# Mutating a minibinder against an Enterococcus ImmA/IrrE family metallo-endopeptidase

A protein surface built from β-strands poses a mixed chemical problem. Its exposed polar groups give up water readily only when offered new hydrogen bonds, while its nonpolar side chains need a partner of matching shape. The site considered here, on an ImmA/IrrE family metallo-endopeptidase from Enterococcus, combines acidic, neutral polar and hydrophobic residues.

Target sequence: MYNDEEAILEVLKLVKIHETADPYKLAKYCDYDIIETTLTDRTWGQMVRSNRCCTIFIDINLPEPIKKFVLAHELAHCRLHKGHSTPFYRNITSSTISKKEAQANVFALNLLLMSVEERATMTNFEIVNFLGLPEEFERFL

Starting minibinder, 66 residues: RKIRITDENFPAYAEVGAELFAEVGYVLDPDGELPIGEQFVNQLRLEPELFVPIDELVRERARARQ

A model of the two together, with the target as the first chain:
Amino acid sequence: MYNDEEAILEVLKLVKIHETADPYKLAKYCDYDIIETTLTDRTWGQMVRSNRCCTIFIDINLPEPIKKFVLAHELAHCRLHKGHSTPFYRNITSSTISKKEAQANVFALNLLLMSVEERATMTNFEIVNFLGLPEEFERFL
Amino acid sequence: RKIRITDENFPAYAEVGAELFAEVGYVLDPDGELPIGEQFVNQLRLEPELFVPIDELVRERARARQ
């Protein structure tokens, strides 16, 4: 289980300030732009910062649960990684993931878990399956 | 704001994008090694501030054609 205090505290702060864990509403309240369009077949999303504004790109062809996770993942970069520009690649093996990418996954999972009431009775496998995510994301719980 | 660019509406975005990206020195190349769609997204990532103006002009031209 990943324990990333900085990521978890940022999730709690955002949820407290904006009274929602919905990543779409959080992006709106933070004044971040969302662009859904076809990305390369190996890129799920990417954050780009211009001036003081974040723009979040999401591959329009992803299933909605994956789009939600990608948005939460890129939101983490907007909040924690000001200079980050590396795309969120589908095909990056989990064993070689960078620290910043792992931190973004921890942030995203903890944010989405805020809306899972039964999580105390669920295994990590059941949680990622409930969220509609690939099994490899279990390691960030 | 949330904006969606699909295969159906992309030609309009590419046409306007070619004009506005050229003003900042980037030329979309239909004969280049990368598909035009990939070139558009790559340039939009470099100049994300241009996207809202592109979207507004796409919408304005769509209305003028009616």

All structures and effects on binding described here are computed, not measured. Each trial mutates the running best, which at first is the starting design.

## Trial 1: threonine in place of Arg45, leucine in place of Glu49

These mutations are predicted to weaken binding. In the starting design, binder Arg45 hydrogen-bonds to target Gln46 and rests against Phe57, while binder Glu49 hydrogen-bonds to target Ser50. Threonine has much less reach than arginine, and a leucine side chain cannot form hydrogen bonds. Either loss could matter, but the variant has no reliable placement on the target from which to judge.

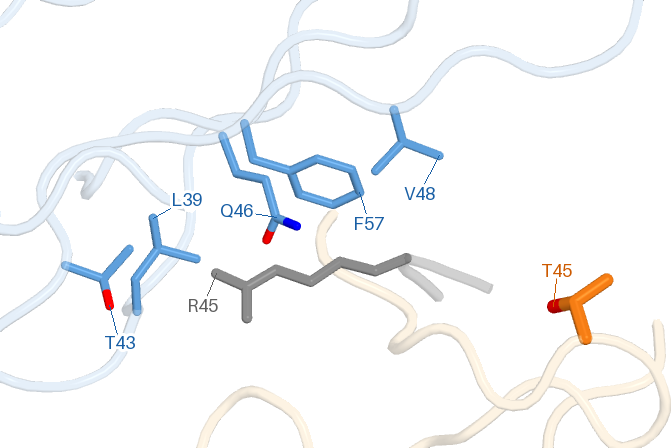
Threonine in place of Arg45, overlaid on the earlier pose, with the old side chain gray, the new one orange and target residues, including Gln46, Val48 and Phe57, blue. Throughout, dashed lines are the polar contacts of just the one model drawn; a bond that most other predictions lack is treated as absent in the text.

## Trial 2: glycine in place of Arg4

Glycine here is also predicted to weaken binding. Arg4, on the binder's first strand, forms a salt bridge with target Glu36 and touches Ile60. The variant's position is uncertain, but glycine can supply neither contact and tends to loosen a strand. Those costs probably outweigh any relief from removing a positive charge near target Lys67.

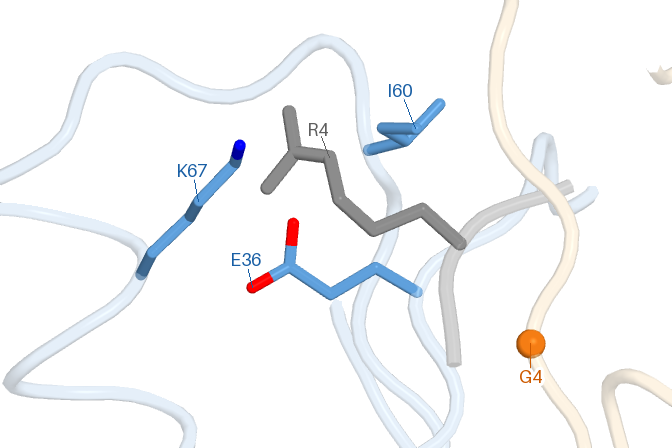
Glycine in place of Arg4, overlaid on the earlier pose beside target Glu36, Ile60 and Lys67.

## Trial 3: serine in place of Lys2, glutamate in place of Ile5

Predicted binding weakens with this pair, and no dependable complex emerges. Binder Lys2 normally lies against target Ile34 and pairs its charge with Glu36. Binder Ile5 uses its backbone to hydrogen-bond with target Glu36 and Thr37. Together the mutations make the strand more negative beside an acidic target residue, a plausible source of the loss.

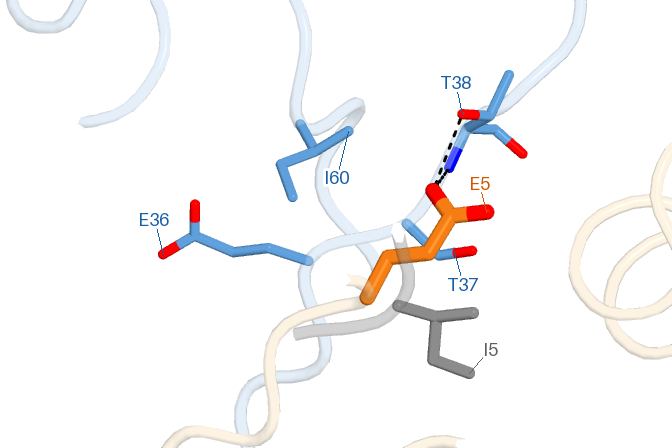
Glutamate in place of Ile5, with target Glu36, Thr37, Thr38 and Ile60.

## Trial 4: histidine in place of Lys2

This mutation is predicted to strengthen binding, and the variant becomes the running best. Histidine exchanges the salt bridge to target Glu36 for a hydrogen bond, keeps the contact with Ile34, and adds packing against Tyr24 and Glu36. Its flat, polar ring appears to suit this mixed aromatic, aliphatic and acidic patch better than a flexible lysine does.

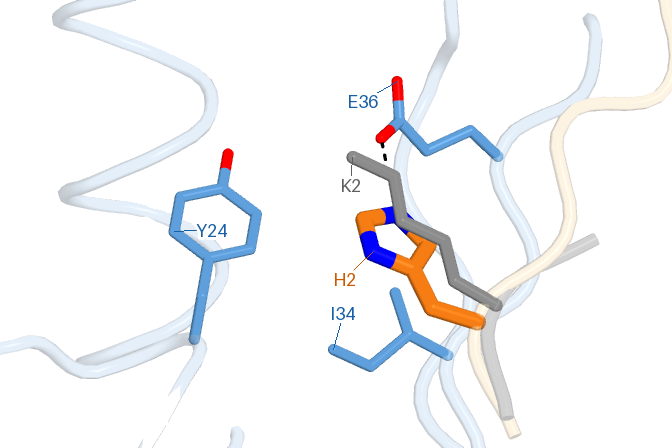
Histidine in place of Lys2, with target Tyr24, Ile34 and Glu36.

## Trial 5: glutamine in place of Gly37, lysine in place of Arg45

Together these mutations in the binder's second helix are predicted to strengthen binding greatly, and both are carried forward. Gly37 has no consistent target contact, whereas glutamine reaches across to hydrogen-bond with target Thr37 and the backbone of Thr38.

Binder Lys45 keeps arginine's hydrogen bond to target Gln46 and its contact with Phe57, and adds packing against Gln46 and Val48. Lysine's hydrocarbon stem and hydrogen-donating tip fit such neighbours. Binder Val41 also comes into contact with target Phe57. Since both mutated positions gain interactions, neither can be given the credit alone.

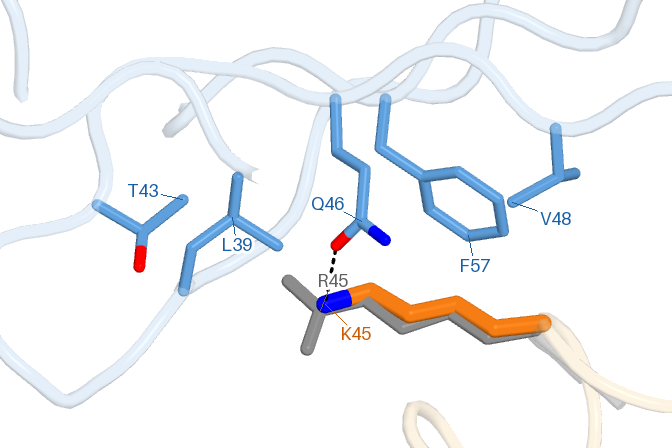
Lysine in place of Arg45, with target residues including Gln46, Val48 and Phe57.

## Trial 6: aspartate in place of Ile5, serine in place of Glu49

This combination is predicted to weaken binding sharply. The binder sits differently on the target, and Asp5 retains none of isoleucine's backbone bonds to target Glu36 and Thr37. Binder residue 49 leaves target Ser50 and bonds to the backbone of Met114. Aspartate is a poor strand former and serine is shorter than glutamate, so either could contribute to the shift.

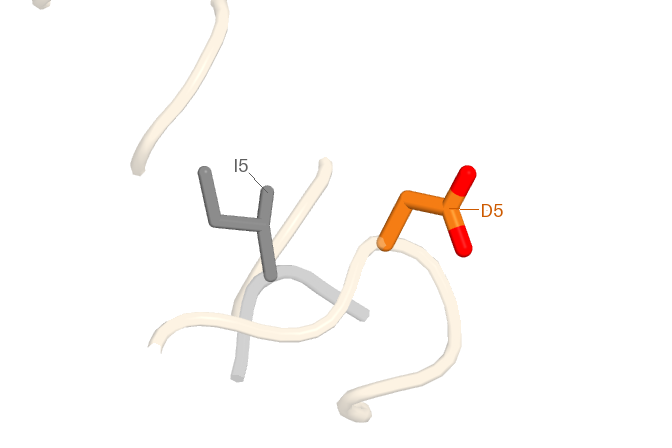
Aspartate in place of Ile5, with the old binder overlaid on the new pose and no target residue near enough to draw.

## Trial 7: phenylalanine in place of Ile3, arginine in place of Lys45

Binding is expected to weaken greatly, and the variant cannot be placed with confidence. Binder Ile3 pairs its backbone with target Ile34 and Glu36, as neighbouring strands do in a sheet. A bulky ring might disturb that alignment, while the return to arginine may give up the extra packing seen with Lys45.

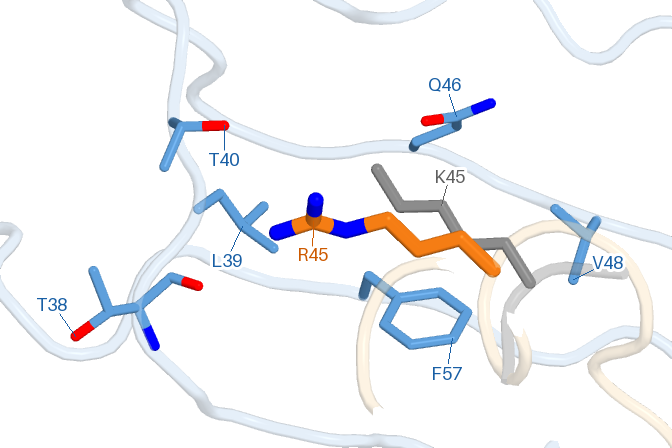
Arginine in place of Lys45, overlaid on the earlier pose near target residues including Gln46, Val48 and Phe57.

## Trial 8: threonine in place of Ile5, isoleucine in place of Glu38

The pair is predicted to weaken binding substantially. Binder Glu38 touches and hydrogen-bonds to target Thr40, and isoleucine has no polar group to take over that bond. Threonine keeps the branched shape of binder Ile5 but is less hydrophobic. With the new arrangement unresolved, the two effects cannot be separated.

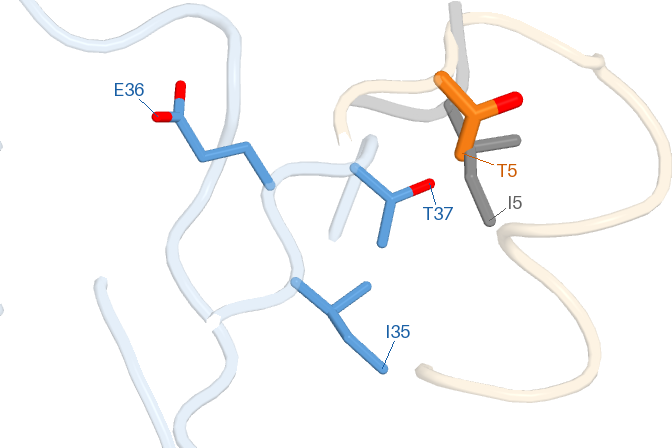
Threonine in place of Ile5, with target Ile35, Glu36 and Thr37.

## Trial 9: tryptophan in place of His2, serine in place of Ile5

Much weaker binding is predicted, without a trustworthy model of the complex. Tryptophan may be too large for histidine's place among target Tyr24, Ile34 and Glu36. Serine favors a strand less than isoleucine does, and may loosen the backbone bonds to target Glu36 and Thr37.

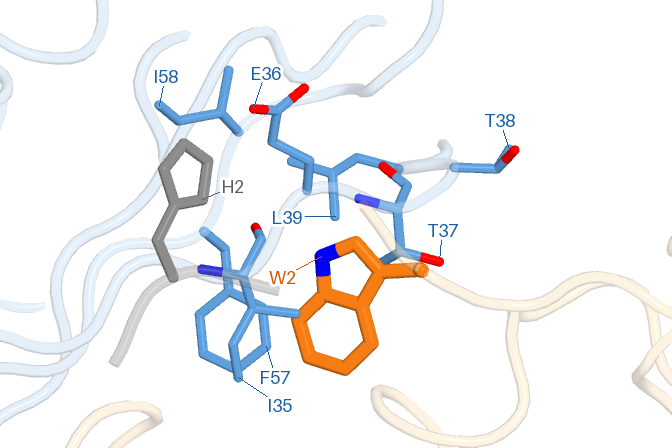
Tryptophan in place of His2, overlaid on the earlier pose with target residues including Ile35, Glu36 and Phe57.

## Trial 10: glutamate in place of Arg4, valine in place of Glu49

These mutations are predicted to weaken binding severely. Reversing the charge at binder position 4 would turn the salt bridge with target Glu36 into a repulsion, and valine cannot replace glutamate's hydrogen bond to target Ser50. Both explanations rest on the old contacts, because the new ones are uncertain.

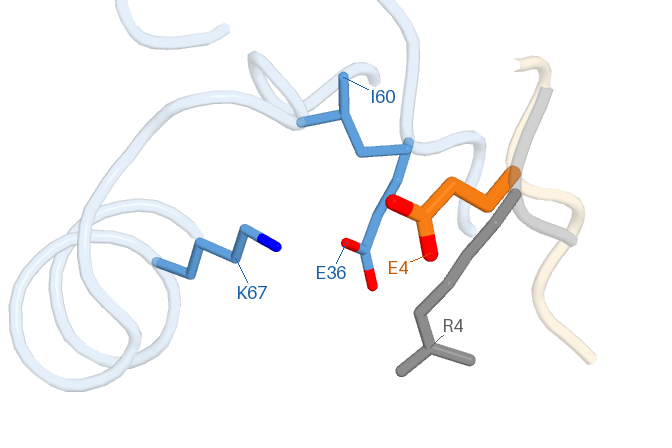
Glutamate in place of Arg4, overlaid on the earlier pose beside target Glu36, Ile60 and Lys67.

## Trial 11: aspartate in place of both Arg1 and Glu49

Modelled binding weakens greatly, and the binder finds no well-defined position. Arg1, at the binder's N-terminus, makes backbone hydrogen bonds to target Asp33 and Ile34. An aspartate there might be repelled by Asp33. At binder position 49, aspartate preserves the charge but may fall short of target Ser50.

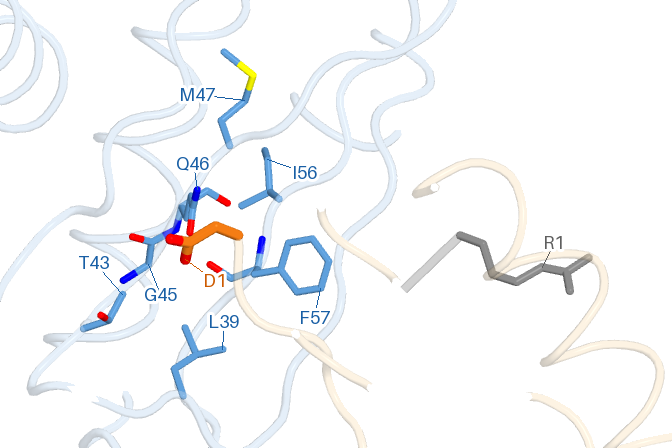
Aspartate in place of Arg1, overlaid on the earlier pose with target residues including Leu39, Gln46 and Phe57.

## Trial 12: proline in place of Arg1, tyrosine in place of Gln37

The prediction is again for much weaker binding. Proline restricts the backbone where it meets target Asp33 and Ile34. Tyrosine's rigid ring is unlikely to reproduce glutamine's bonds to target Thr37 and Thr38. No convincing complex is available to confirm either idea.

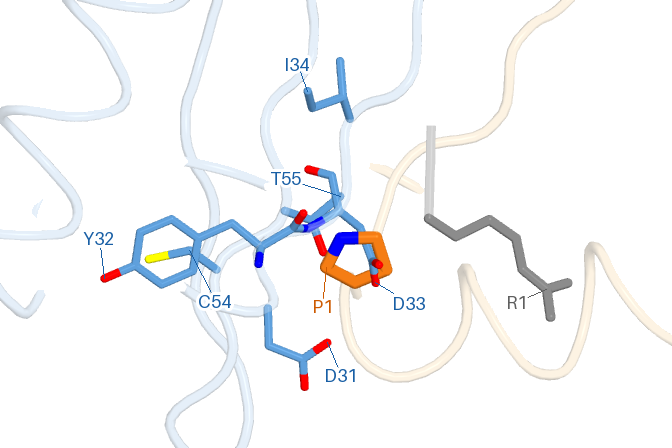
Proline in place of Arg1, overlaid on the earlier pose with target residues including Tyr32, Asp33 and Ile34.

## Trial 13: tyrosine in place of His2, glutamate in place of Ile5

This pair is predicted to weaken binding by a wide margin, and it leaves the binder's placement in doubt. Tyrosine keeps a ring but carries its hydrogen-bonding group farther out, where it may miss target Glu36. Glutamate would bring negative charge close to that same acidic residue.

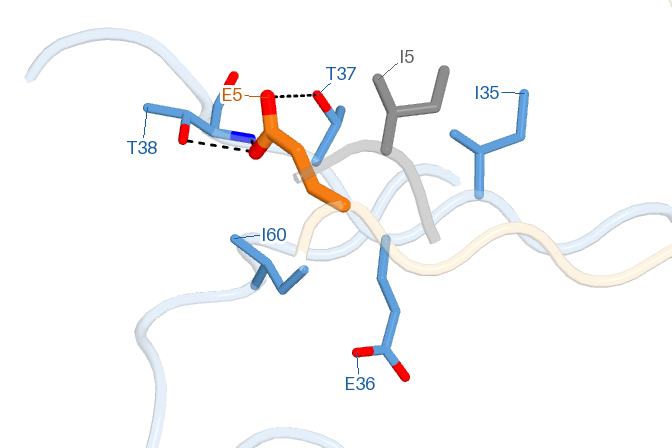
Glutamate in place of Ile5, with target residues including Glu36, Thr37 and Ile60.

## Trial 14: glutamate in place of Lys45

This charge reversal alone is predicted to weaken binding greatly. Glutamate still touches target Phe57 but loses the hydrogen bond to Gln46 and the packing against Gln46 and Val48. The losses spread along the helix: binder Gln37 and Glu38 lose their bonds to target Thr38 and Thr40, respectively, and binder Val41 leaves Phe57. Lysine therefore seems to help seat the whole helix.

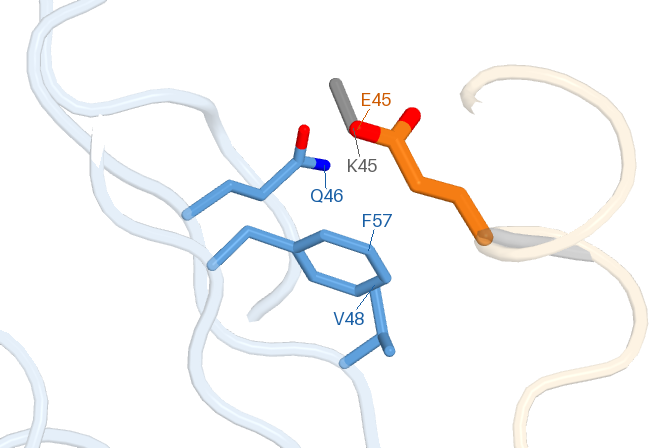
Glutamate in place of Lys45, with target Gln46, Val48 and Phe57.

## Trial 15: asparagine in place of Ile3

Predicted binding weakens steeply, and the bound geometry becomes unreliable. Binder Ile3 bonds to target Ile34 and Glu36 through backbone atoms that asparagine also has, so the contacts alone do not explain the result. A likely reason is that hydrophobic, β-branched isoleucine holds the backbone in the extended shape needed for pairing.

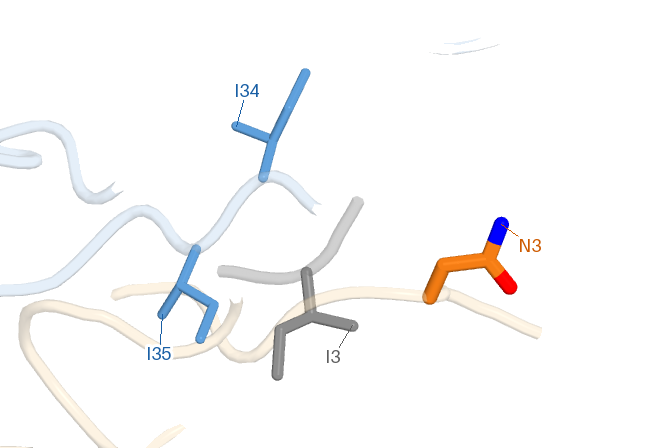
Asparagine in place of Ile3, overlaid on the earlier pose beside target Ile34 and Ile35.

## Trial 16: alanine in place of Phe51, arginine in place of Leu57

These mutations in the binder's third helix are predicted to strengthen binding, and both join the running best. Binder Phe51 touches target Asp33 and Ile35, whereas alanine touches only Ile35. Binder position 57 has no consistent target contact before or after. Elsewhere, binder Pro48 gains contact with target Thr55, and binder Val41 loses contact with target Phe57. The helix may settle a little differently, but the contacts do not clearly explain the gain.

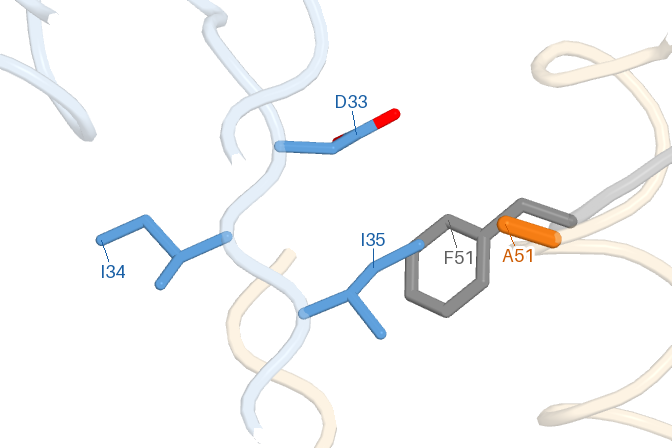
Alanine in place of Phe51, with target Asp33, Ile34 and Ile35.

## Trial 17: threonine in place of Arg1, valine in place of Glu38

The pair is predicted to weaken binding greatly. Threonine preserves the backbone bonds to target Asp33 and Ile34. Valine loses glutamate's hold on target Thr40 and only grazes Thr38 and Leu39. Binder Gln37 also loses its bond to target Thr38, and binder Leu44 parts from target Ile35. The pattern points toward binder position 38, although losing arginine's charge could contribute.

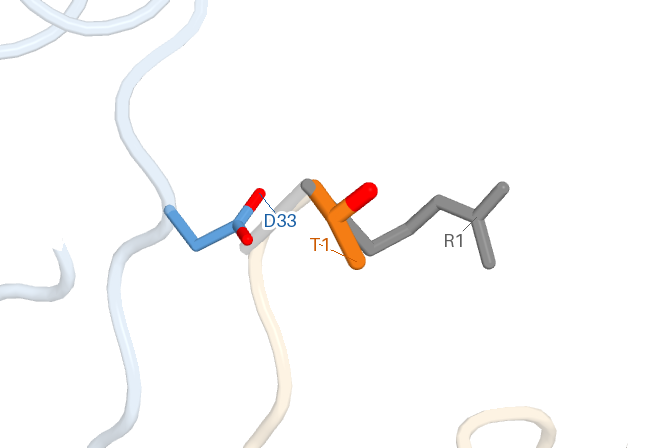
Threonine in place of Arg1, with target Asp33.

## The resulting design

The overall best is the variant from trial 16, predicted to bind far more strongly than the start. It carries histidine in place of Lys2, glutamine in place of Gly37, lysine in place of Arg45, alanine in place of Phe51 and arginine in place of Leu57.

Final sequence: RHIRITDENFPAYAEVGAELFAEVGYVLDPDGELPIQEQFVNQLKLEPELAVPIDERVRERARARQ

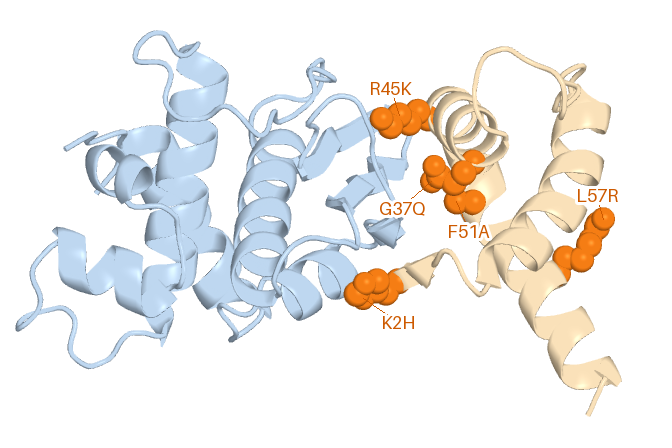
The whole final complex, with the target pale blue, the binder pale orange and the side chains that differ from the start as orange spheres.

## What this target wants from a binder

The predictions favor a binder whose first five residues run alongside target Asp33 to Thr37, joined by backbone hydrogen bonds. They favor histidine's compact polar ring at binder position 2, arginine at 4 to pair with target Glu36, and strand-forming isoleucine at 3 and 5. The case for Ile5 is less direct, since it is never mutated alone.

On the binder's helices, the favored arrangement has hydrogen-bonding side chains with good reach: Gln37 for the backbone of target Thr38, Glu38 for target Thr40, Lys45 for target Gln46 and Glu49 for target Ser50. Of these, only position 45 is tested in isolation. Binder Leu44, Lys45, Pro48 and Ala51 cover the nonpolar surface of target Ile35, Val48 and Phe57, and a small residue suffices at 51, at least alongside binder Arg57.

The predictions disfavor asparagine at binder position 3, glycine at 4 and glutamate at 45. With the caution that paired mutations require, they also argue against adding acidic residues to the N-terminal segment and against shortening or removing the polar side chains at binder positions 38 and 49.